The target was a protein of the endonuclease/exonuclease/phosphatase family from Paraclostridium bifermentans, or possibly one domain of it.

Target sequence: MKIITYNIHKGMDAHNKDTLNGLLSFFKKINADVICLQEVLESIHYKILNDLNIKGYFFKTVELKGDNYGIAIYFIECVKHIDGFYLSSKKEQRGFIHTQFFINNKLVNIINTHLGLNEEEKYRLRKFIVM

Its site centred on beta strands near either end of the sequence, flanked by helices and loops. The binder was a 94-residue minibinder.

Starting design: DDDDPDEALVLATIDDDDDDDDSSPPLVLRSSSSPGNPRILSLEEDGDRFRLEYYRVPRDDDGNPDFDNVELLASYTFSTAEELQAFLRERFRR

In silico complex, binder last:
């Protein structure tokens, strides 16, 4: 099983057709089972779904002019559970996606988040995961 | 610097359904990425080992990401999740 993570910098790394096609070609080449993205624009999320013909989930954390912004995950296998959660923040609203798969008789839990948290918020997230 | 670096955290747990009755400790993938120095982090597990790879996405002459020339910066192999986790904690402790 292969997992990749990539921050696409508010969609800047996929802002036009050529850069998006480059990104998608790279995803196909690396042949990942799960792709975790941060700083995703919702418009780019739908383009990724359509162009890769892949399943995915977008969780909005911030509303921007003309678009939504958040985190996303993409996967080949069927999802057992997927949900999004907000994190407390005094600056940009943040969150995480929790995803559960069965892959080759193994239970896989993936939490995708974009950190920018103070030390207390990081501690709370670590406690959530251990529990 | 905002008090908020471009840090991504992906946590994974992978449970074998054999004689495990508790989930293993989470695998914590921590990536430091910026618009000027974009990074891709890859973790592969094949039942026997873990492979952790770091990639840099170069910029073309127009400042756009060049995904045709993604550069492998480092590749590490671990026999256990505990070795991988210990490596991640030590290498990115800052």

At the start, the binder's first strand paired with target Leu107 to Thr113, and its third strand with target Met1 to Thr5. A binder loop lay across target Tyr6 and the helix bearing Phe26.

All structures and binding outcomes described here were computed by a prediction model, and none was measured at the bench. Each variant was made from the best design so far, called the reference, and compared with it.

## Variant 1: A12V

A12V, in the first strand, gave a better predicted binder and became the reference. Alanine had hardly reached target Ile3, whereas valine rested against it. A beta-branched, nonpolar residue probably suited both the strand and this neighbour. Binder Asp17 also gained a backbone hydrogen bond with target Asn105, while hydrogen bonds to target His9 were lost.

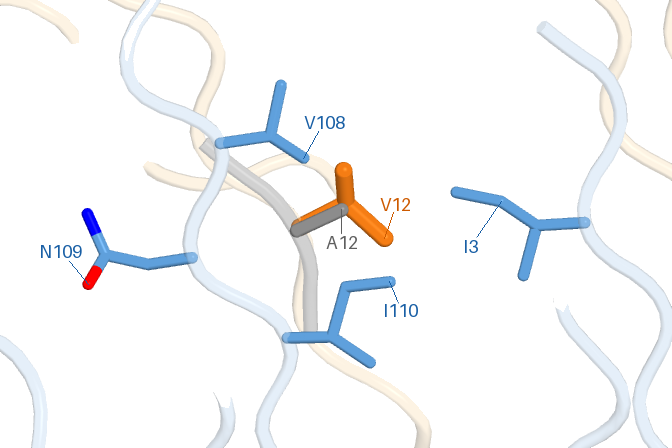
A12V with target Ile3, Val108, Asn109 and Ile110, showing the old side chain in gray, the new in orange and the target residues in blue. The close-ups each come from a single predicted structure, whose polar contacts are dashed; the text counts only contacts that most of the models share.

## Variant 2: E7W+L9S

With E7W+L9S, predicted binding was about the same, and neither mutation was kept. Loop residue 7 retained its backbone hydrogen bond with target Leu115 and added one with Gly116. In the first strand, Ser9 paired with target Thr113 as leucine had. These main-chain bonds may explain why such different side chains were tolerated.

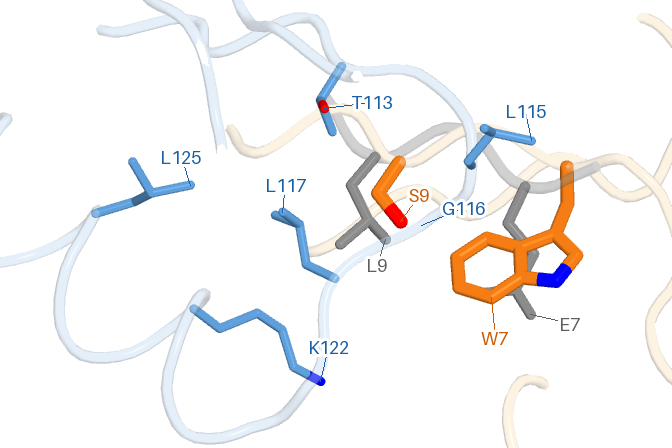
E7W+L9S near target Thr113, Leu115 and Gly116.

## Variant 3: E7L+N64D

The loop mutations E7L+N64D made neither a better nor a poorer predicted binder, so the reference stood. Leu7 added nonpolar contact with target Leu115, and Asp64 hydrogen-bonded to target His15. Binder Leu11, however, drew away from target Ile111 and Ile129, which may have offset those gains.

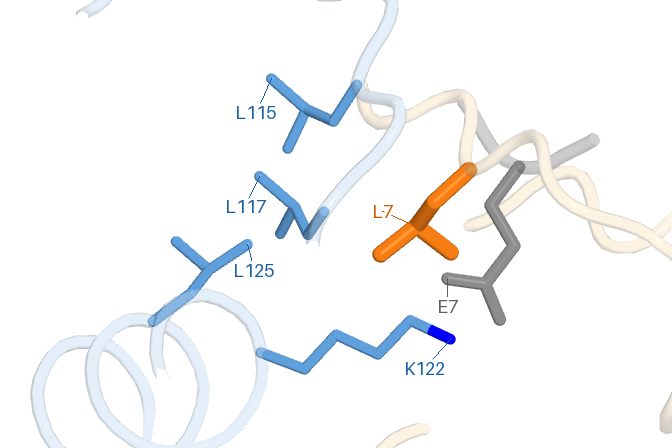
E7L beside target Leu115, Leu117, Lys122 and Leu125.

## Variant 4: D2E+F67V

D2E+F67V, both in loops, produced a far poorer predicted binder and was discarded. Binder residue 2 had no lasting contact in either form. The Phe67 ring had nestled among target Tyr6, Gly22, Leu23 and Phe26, while valine met Phe26, Lys29 and Ile30 in a shifted pose. Binder Ile40 also left target Tyr6 and Phe26. Removing the ring from this hydrophobic patch was the likelier cause, although it was not tested alone.

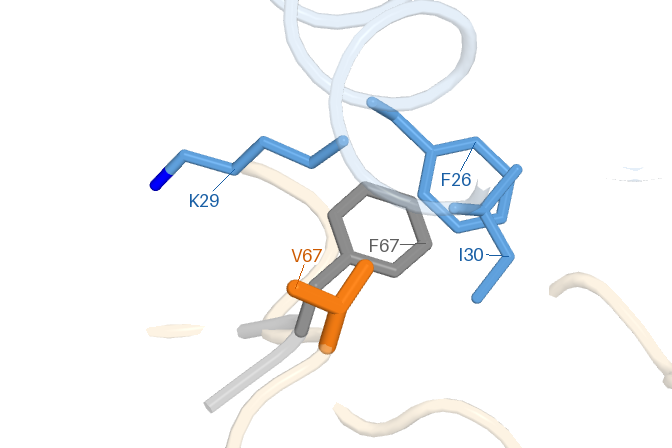
F67V with target Phe26, Lys29 and Ile30, the old binder overlaid on the new pose.

## Variant 5: E7N

E7N left predicted binding essentially unchanged and was not adopted. Asparagine lost the loop's backbone hydrogen bond with target Leu115 and only grazed that region, suggesting that the bond contributed little.

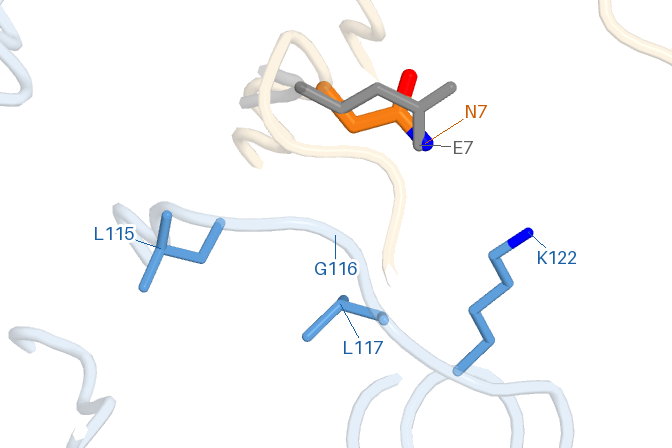
E7N near target Leu115, Gly116, Leu117 and Lys122.

## Variant 6: L11S+V12Q

A poorer predicted binder came from L11S+V12Q, and the pair was dropped. In the middle of the first strand, Leu11 had paired with target Ile111 and leaned on Ile111 and Ile129, while Val12 covered target Ile3. The polar replacements kept only faint contact, and backbone bonds to target Thr113 and Leu115 also disappeared. Nonpolar side chains here probably helped seat the strand, though the two mutations could not be judged separately.

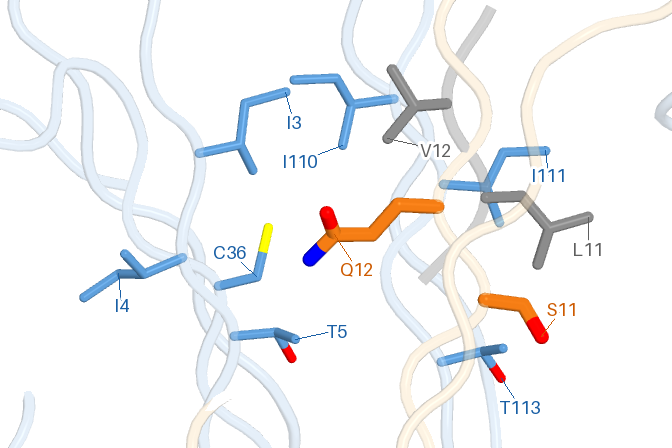
L11S+V12Q with target Ile3, Ile110, Ile111 and Thr113, the old binder overlaid on the new pose.

## Variant 7: D17L+P65Y

The loop pair D17L+P65Y was a better predicted binder and became the reference, with A12V retained. Leu17 preserved aspartate's contact with target Phe102 and its backbone bond with Asn105, and also fitted against target Asn105, Lys106 and Leu107. Tyr65 lay against target Asp13 and Thr19, as proline had. Replacing a charge beside nonpolar residues was a plausible source of the gain, but either mutation could have contributed.

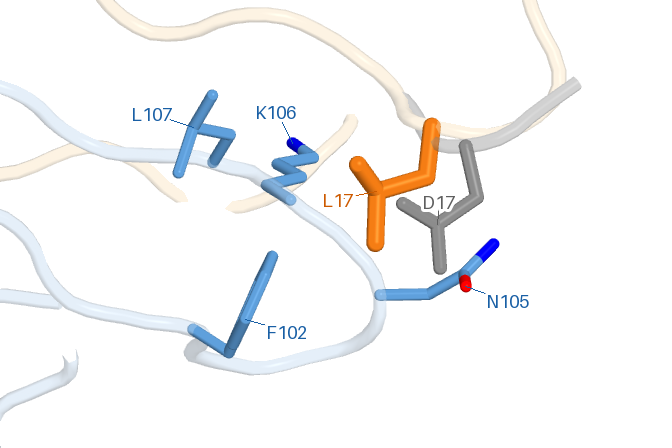
D17L among target Phe102, Asn105, Lys106 and Leu107.

## Variant 8: P38F

P38F made the design a poorer predicted binder and was rejected. The loop proline had touched target Tyr6, and phenylalanine reached Phe26 as well. Elsewhere, some contacts formed, but binder Leu11, Ile14 and Pro26 parted from target Arg126, Met1 and Ile129, respectively. The added bulk, or the loss of proline's rigidity, may have disturbed the wider fit.

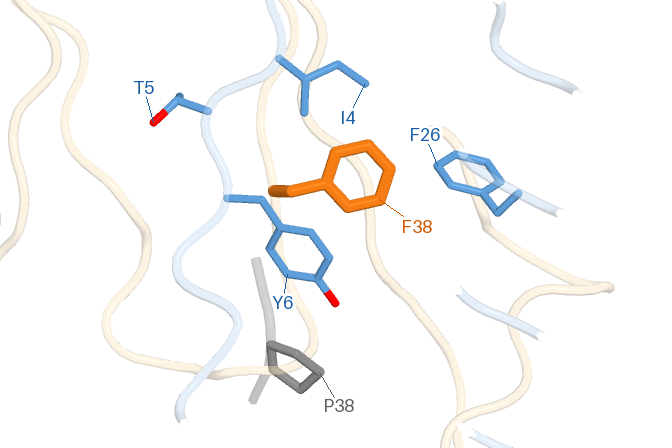
P38F with target Tyr6 and Phe26, the old binder overlaid on the new pose.

## Variant 9: L9S+E45L

L9S+E45L was a comparable predicted binder, leaving the reference in place. Ser9 gave up leucine's contacts with target Leu117 and Lys122. In the third strand, Leu45 exchanged a salt bridge to target Lys106 for contact with Met1. Both positions kept their strand pairing, which perhaps mattered more than their side chains.

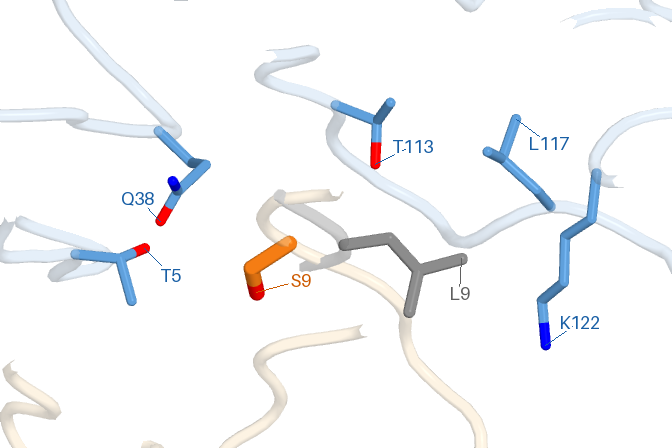
L9S beside target Thr113, Leu117 and Lys122.

## Variant 10: D6S

Predicted binding held steady with D6S, which was not carried forward. The loop aspartate had made no stable contact, whereas serine hydrogen-bonded to target Asn7. Such a bond competes with water and may have brought little net benefit.

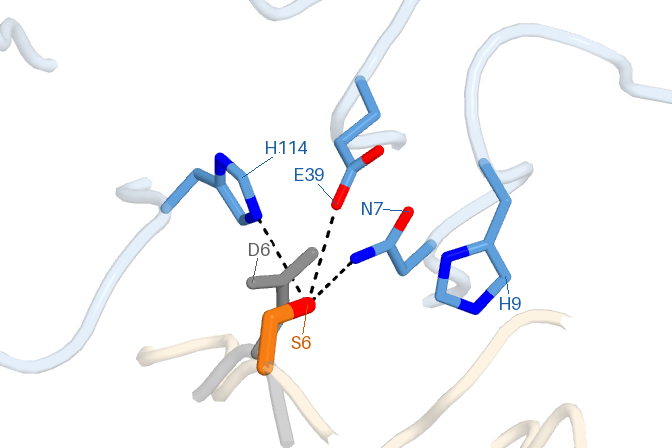
D6S near target Asn7, His9, Glu39 and His114.

## Variant 11: P26S+L43V

Combining P26S+L43V gave a poorer predicted binder, so both were set aside. Loop residue Pro26 had rested on the target helix at Arg126 and Ile129, where serine found no hold. Val43 maintained the third strand's backbone bond with target Ile3. The lost helix contact was the more visible explanation, but a cost from shortening residue 43 could not be excluded.

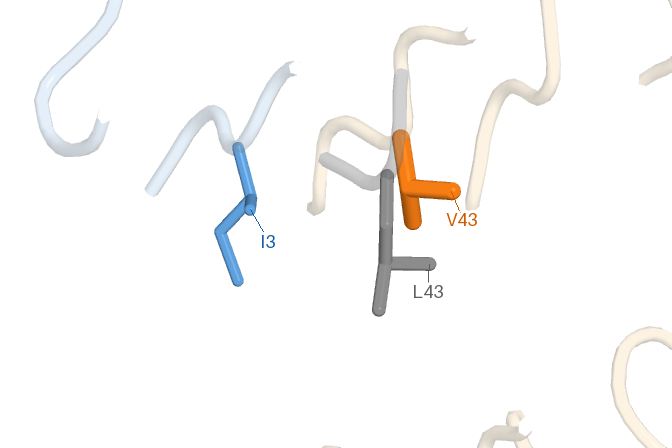
L43V next to target Ile3.

## Variant 12: A8Y+V57L

A8Y+V57L was a poorer predicted binder than the reference and was not kept. In the first strand, Tyr8 retained alanine's contact with target Gln38 and extended to Asn7 and His114. Loop residue Leu57 settled against target Tyr6, which valine had only brushed. Both larger residues touched more of the target, so the contacts did not explain the decline.

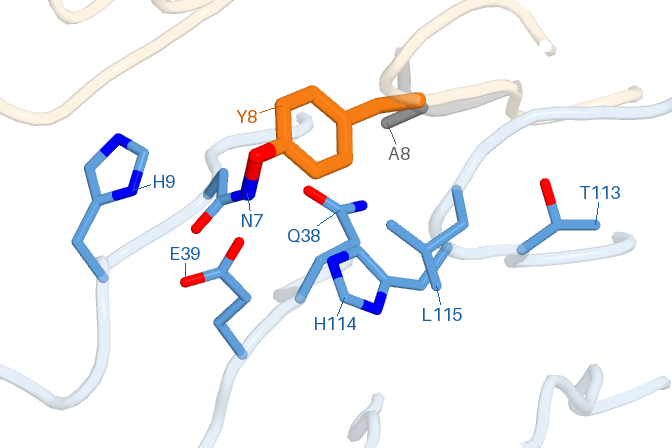
A8Y among target Asn7, Gln38 and His114.

## Variant 13: G47N

G47N made no appreciable difference to predicted binding, and the reference remained. The loop glycine had skimmed target Lys106, while asparagine had no consistent partner. Binder Asp48 took over from Glu45 in the salt bridge to that lysine, probably an even trade.

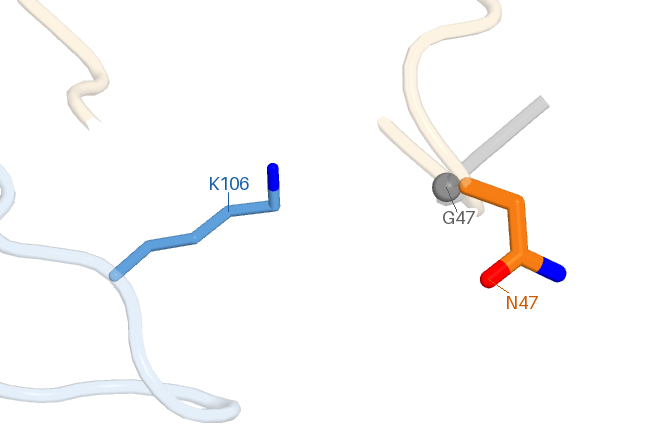
G47N near target Lys106.

## Variant 14: V10E+N64K

With V10E+N64K, the design became a far poorer predicted binder, and neither mutation survived. First-strand Val10 had sat against target Thr5, Cys36 and Asn112. Glutamate stayed by Thr5 and Cys36, while neighbouring binder Leu9 lost contact with target Leu117 and Lys122. In the loop, Lys64 forfeited asparagine's hydrogen bond to target Lys17. Placing a carboxylate against uncharged strand residues was probably costly, but the new lysine may have shared the blame.

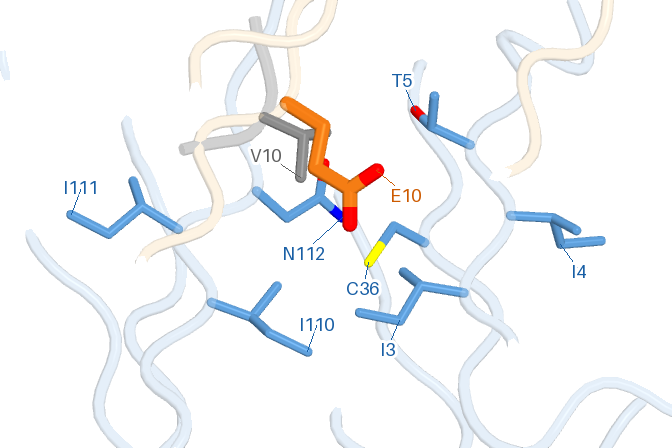
V10E with target Thr5, Cys36 and Asn112.

## Variant 15: D2A+S23V

D2A+S23V yielded a similar predicted binder and was not adopted. Ala2 lost a salt bridge to target Arg94, and Val23 lost serine's marginal contact with target Val130. Neither loop interaction appeared to matter much.

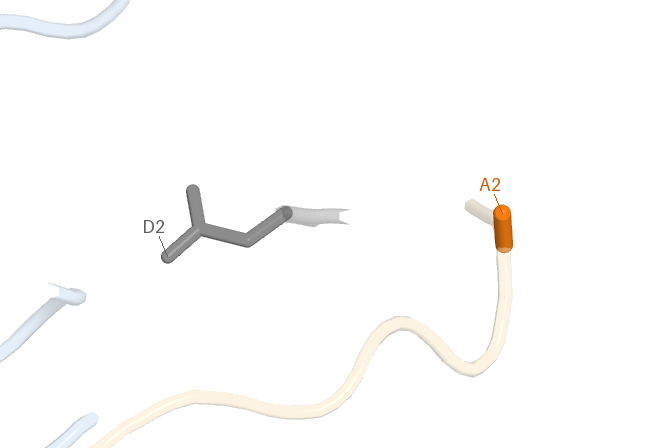
D2A with the old binder overlaid on the new pose and no target residue close enough to draw.

## Variant 16: D68E+F92Y

After D68E+F92Y, predicted binding stayed level, so the reference was retained. Loop residue 68 only skirted target Lys29 with either acid. In the binder's helix, Phe92 had weakly approached target Lys122 and Arg126, and tyrosine made no lasting contact. These conservative changes at the rim presumably had little to disturb.

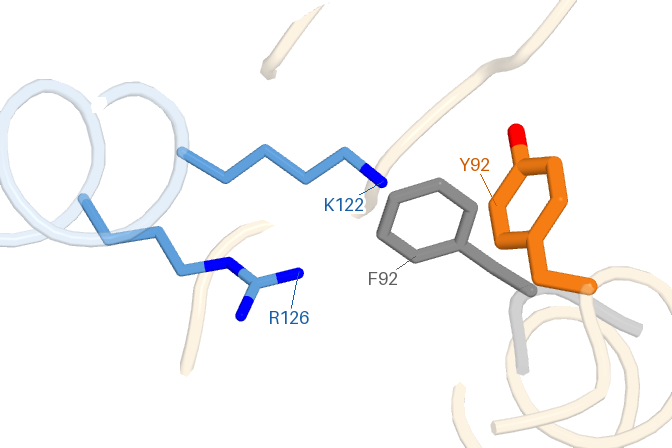
F92Y near target Lys122 and Arg126.

## Variant 17: V12I

As a predicted binder, V12I roughly matched the reference, and valine stayed. Isoleucine still met target Ile3, though it lacked the contact valine by then made with Ile110. Either branched, nonpolar residue seemed adequate at this strand position.

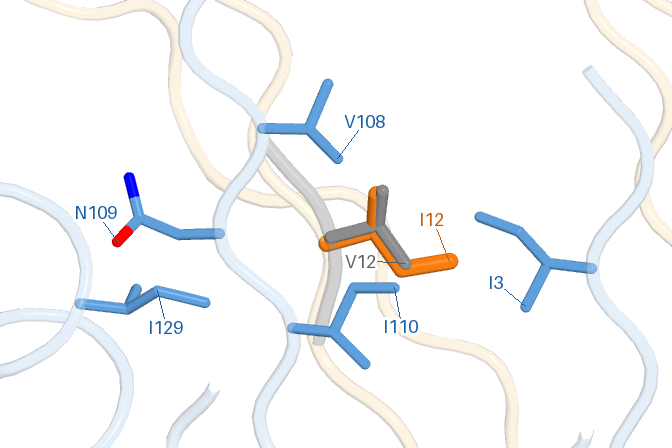
V12I beside target Ile3, Val108 and Ile110.

## Variant 18: D15R+S31N

D15R+S31N proved a better predicted binder and became the reference. Arg15 kept the first strand's backbone bond with target Leu107. In the second strand, Ser31 had scarcely reached target Thr5, whereas the longer asparagine hydrogen-bonded to its backbone. That bond may have helped, as may reversing a charge in a very acidic stretch of the binder, but neither mutation was tried alone.

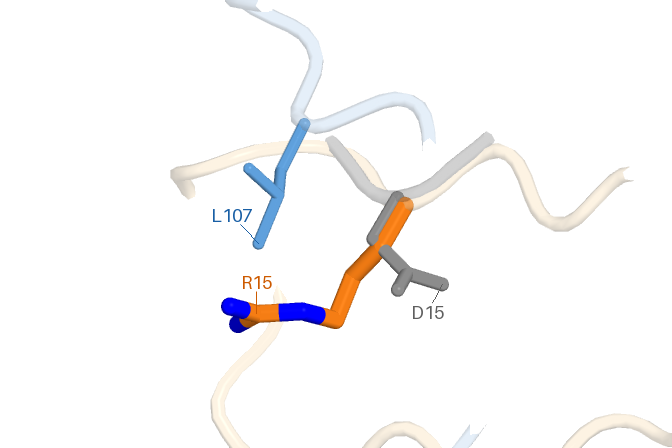
D15R next to target Leu107.

## Final design

The best design overall was variant 18, carrying A12V+D15R+D17L+S31N+P65Y. It was a far better predicted binder than the start, and its interface was modelled with confidence.

Final sequence: DDDDPDEALVLVTIRDLDDDDDSSPPLVLRNSSSPGNPRILSLEEDGDRFRLEYYRVPRDDDGNYDFDNVELLASYTFSTAEELQAFLRERFRR

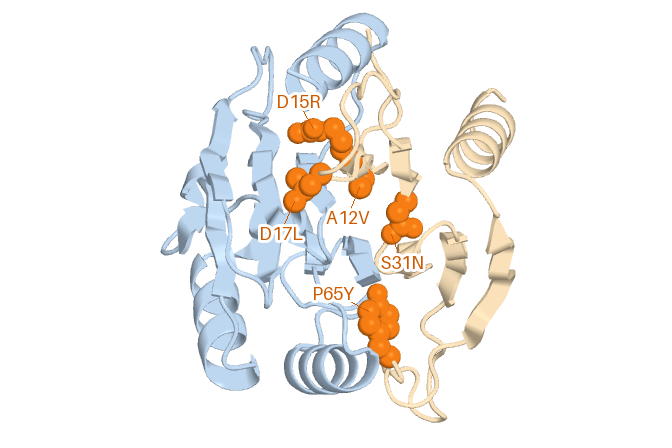
The whole final complex, with the target in pale blue, the binder in pale orange and side chains that differ from the start as orange spheres.

## What the target wanted

The predictions favored backbone pairing along both target strands, supported by nonpolar side chains. The clearest case was valine or isoleucine at binder position 12, against target Ile3. Paired mutations also pointed, less conclusively, to keeping binder Val10 by target Thr5 and Cys36, binder Leu11 and Pro26 by the target helix around Arg126, and the ring of binder Phe67 by target Tyr6 and Phe26.

Leucine at binder position 17, near target Phe102 and Leu107, was favored together with tyrosine at 65. So was asparagine at 31, bonding to the backbone of target Thr5, together with arginine at 15. Binder positions 6, 7, 9, 45 and 47 tolerated the changes tried.

The predictions argued against variants with polar or charged residues at binder positions 10 to 12, a small side chain at 67, or phenylalanine in place of Pro38. They also disfavored the pair P26S+L43V, and added bulk at 8 and 57 together, even though it touched more of the target.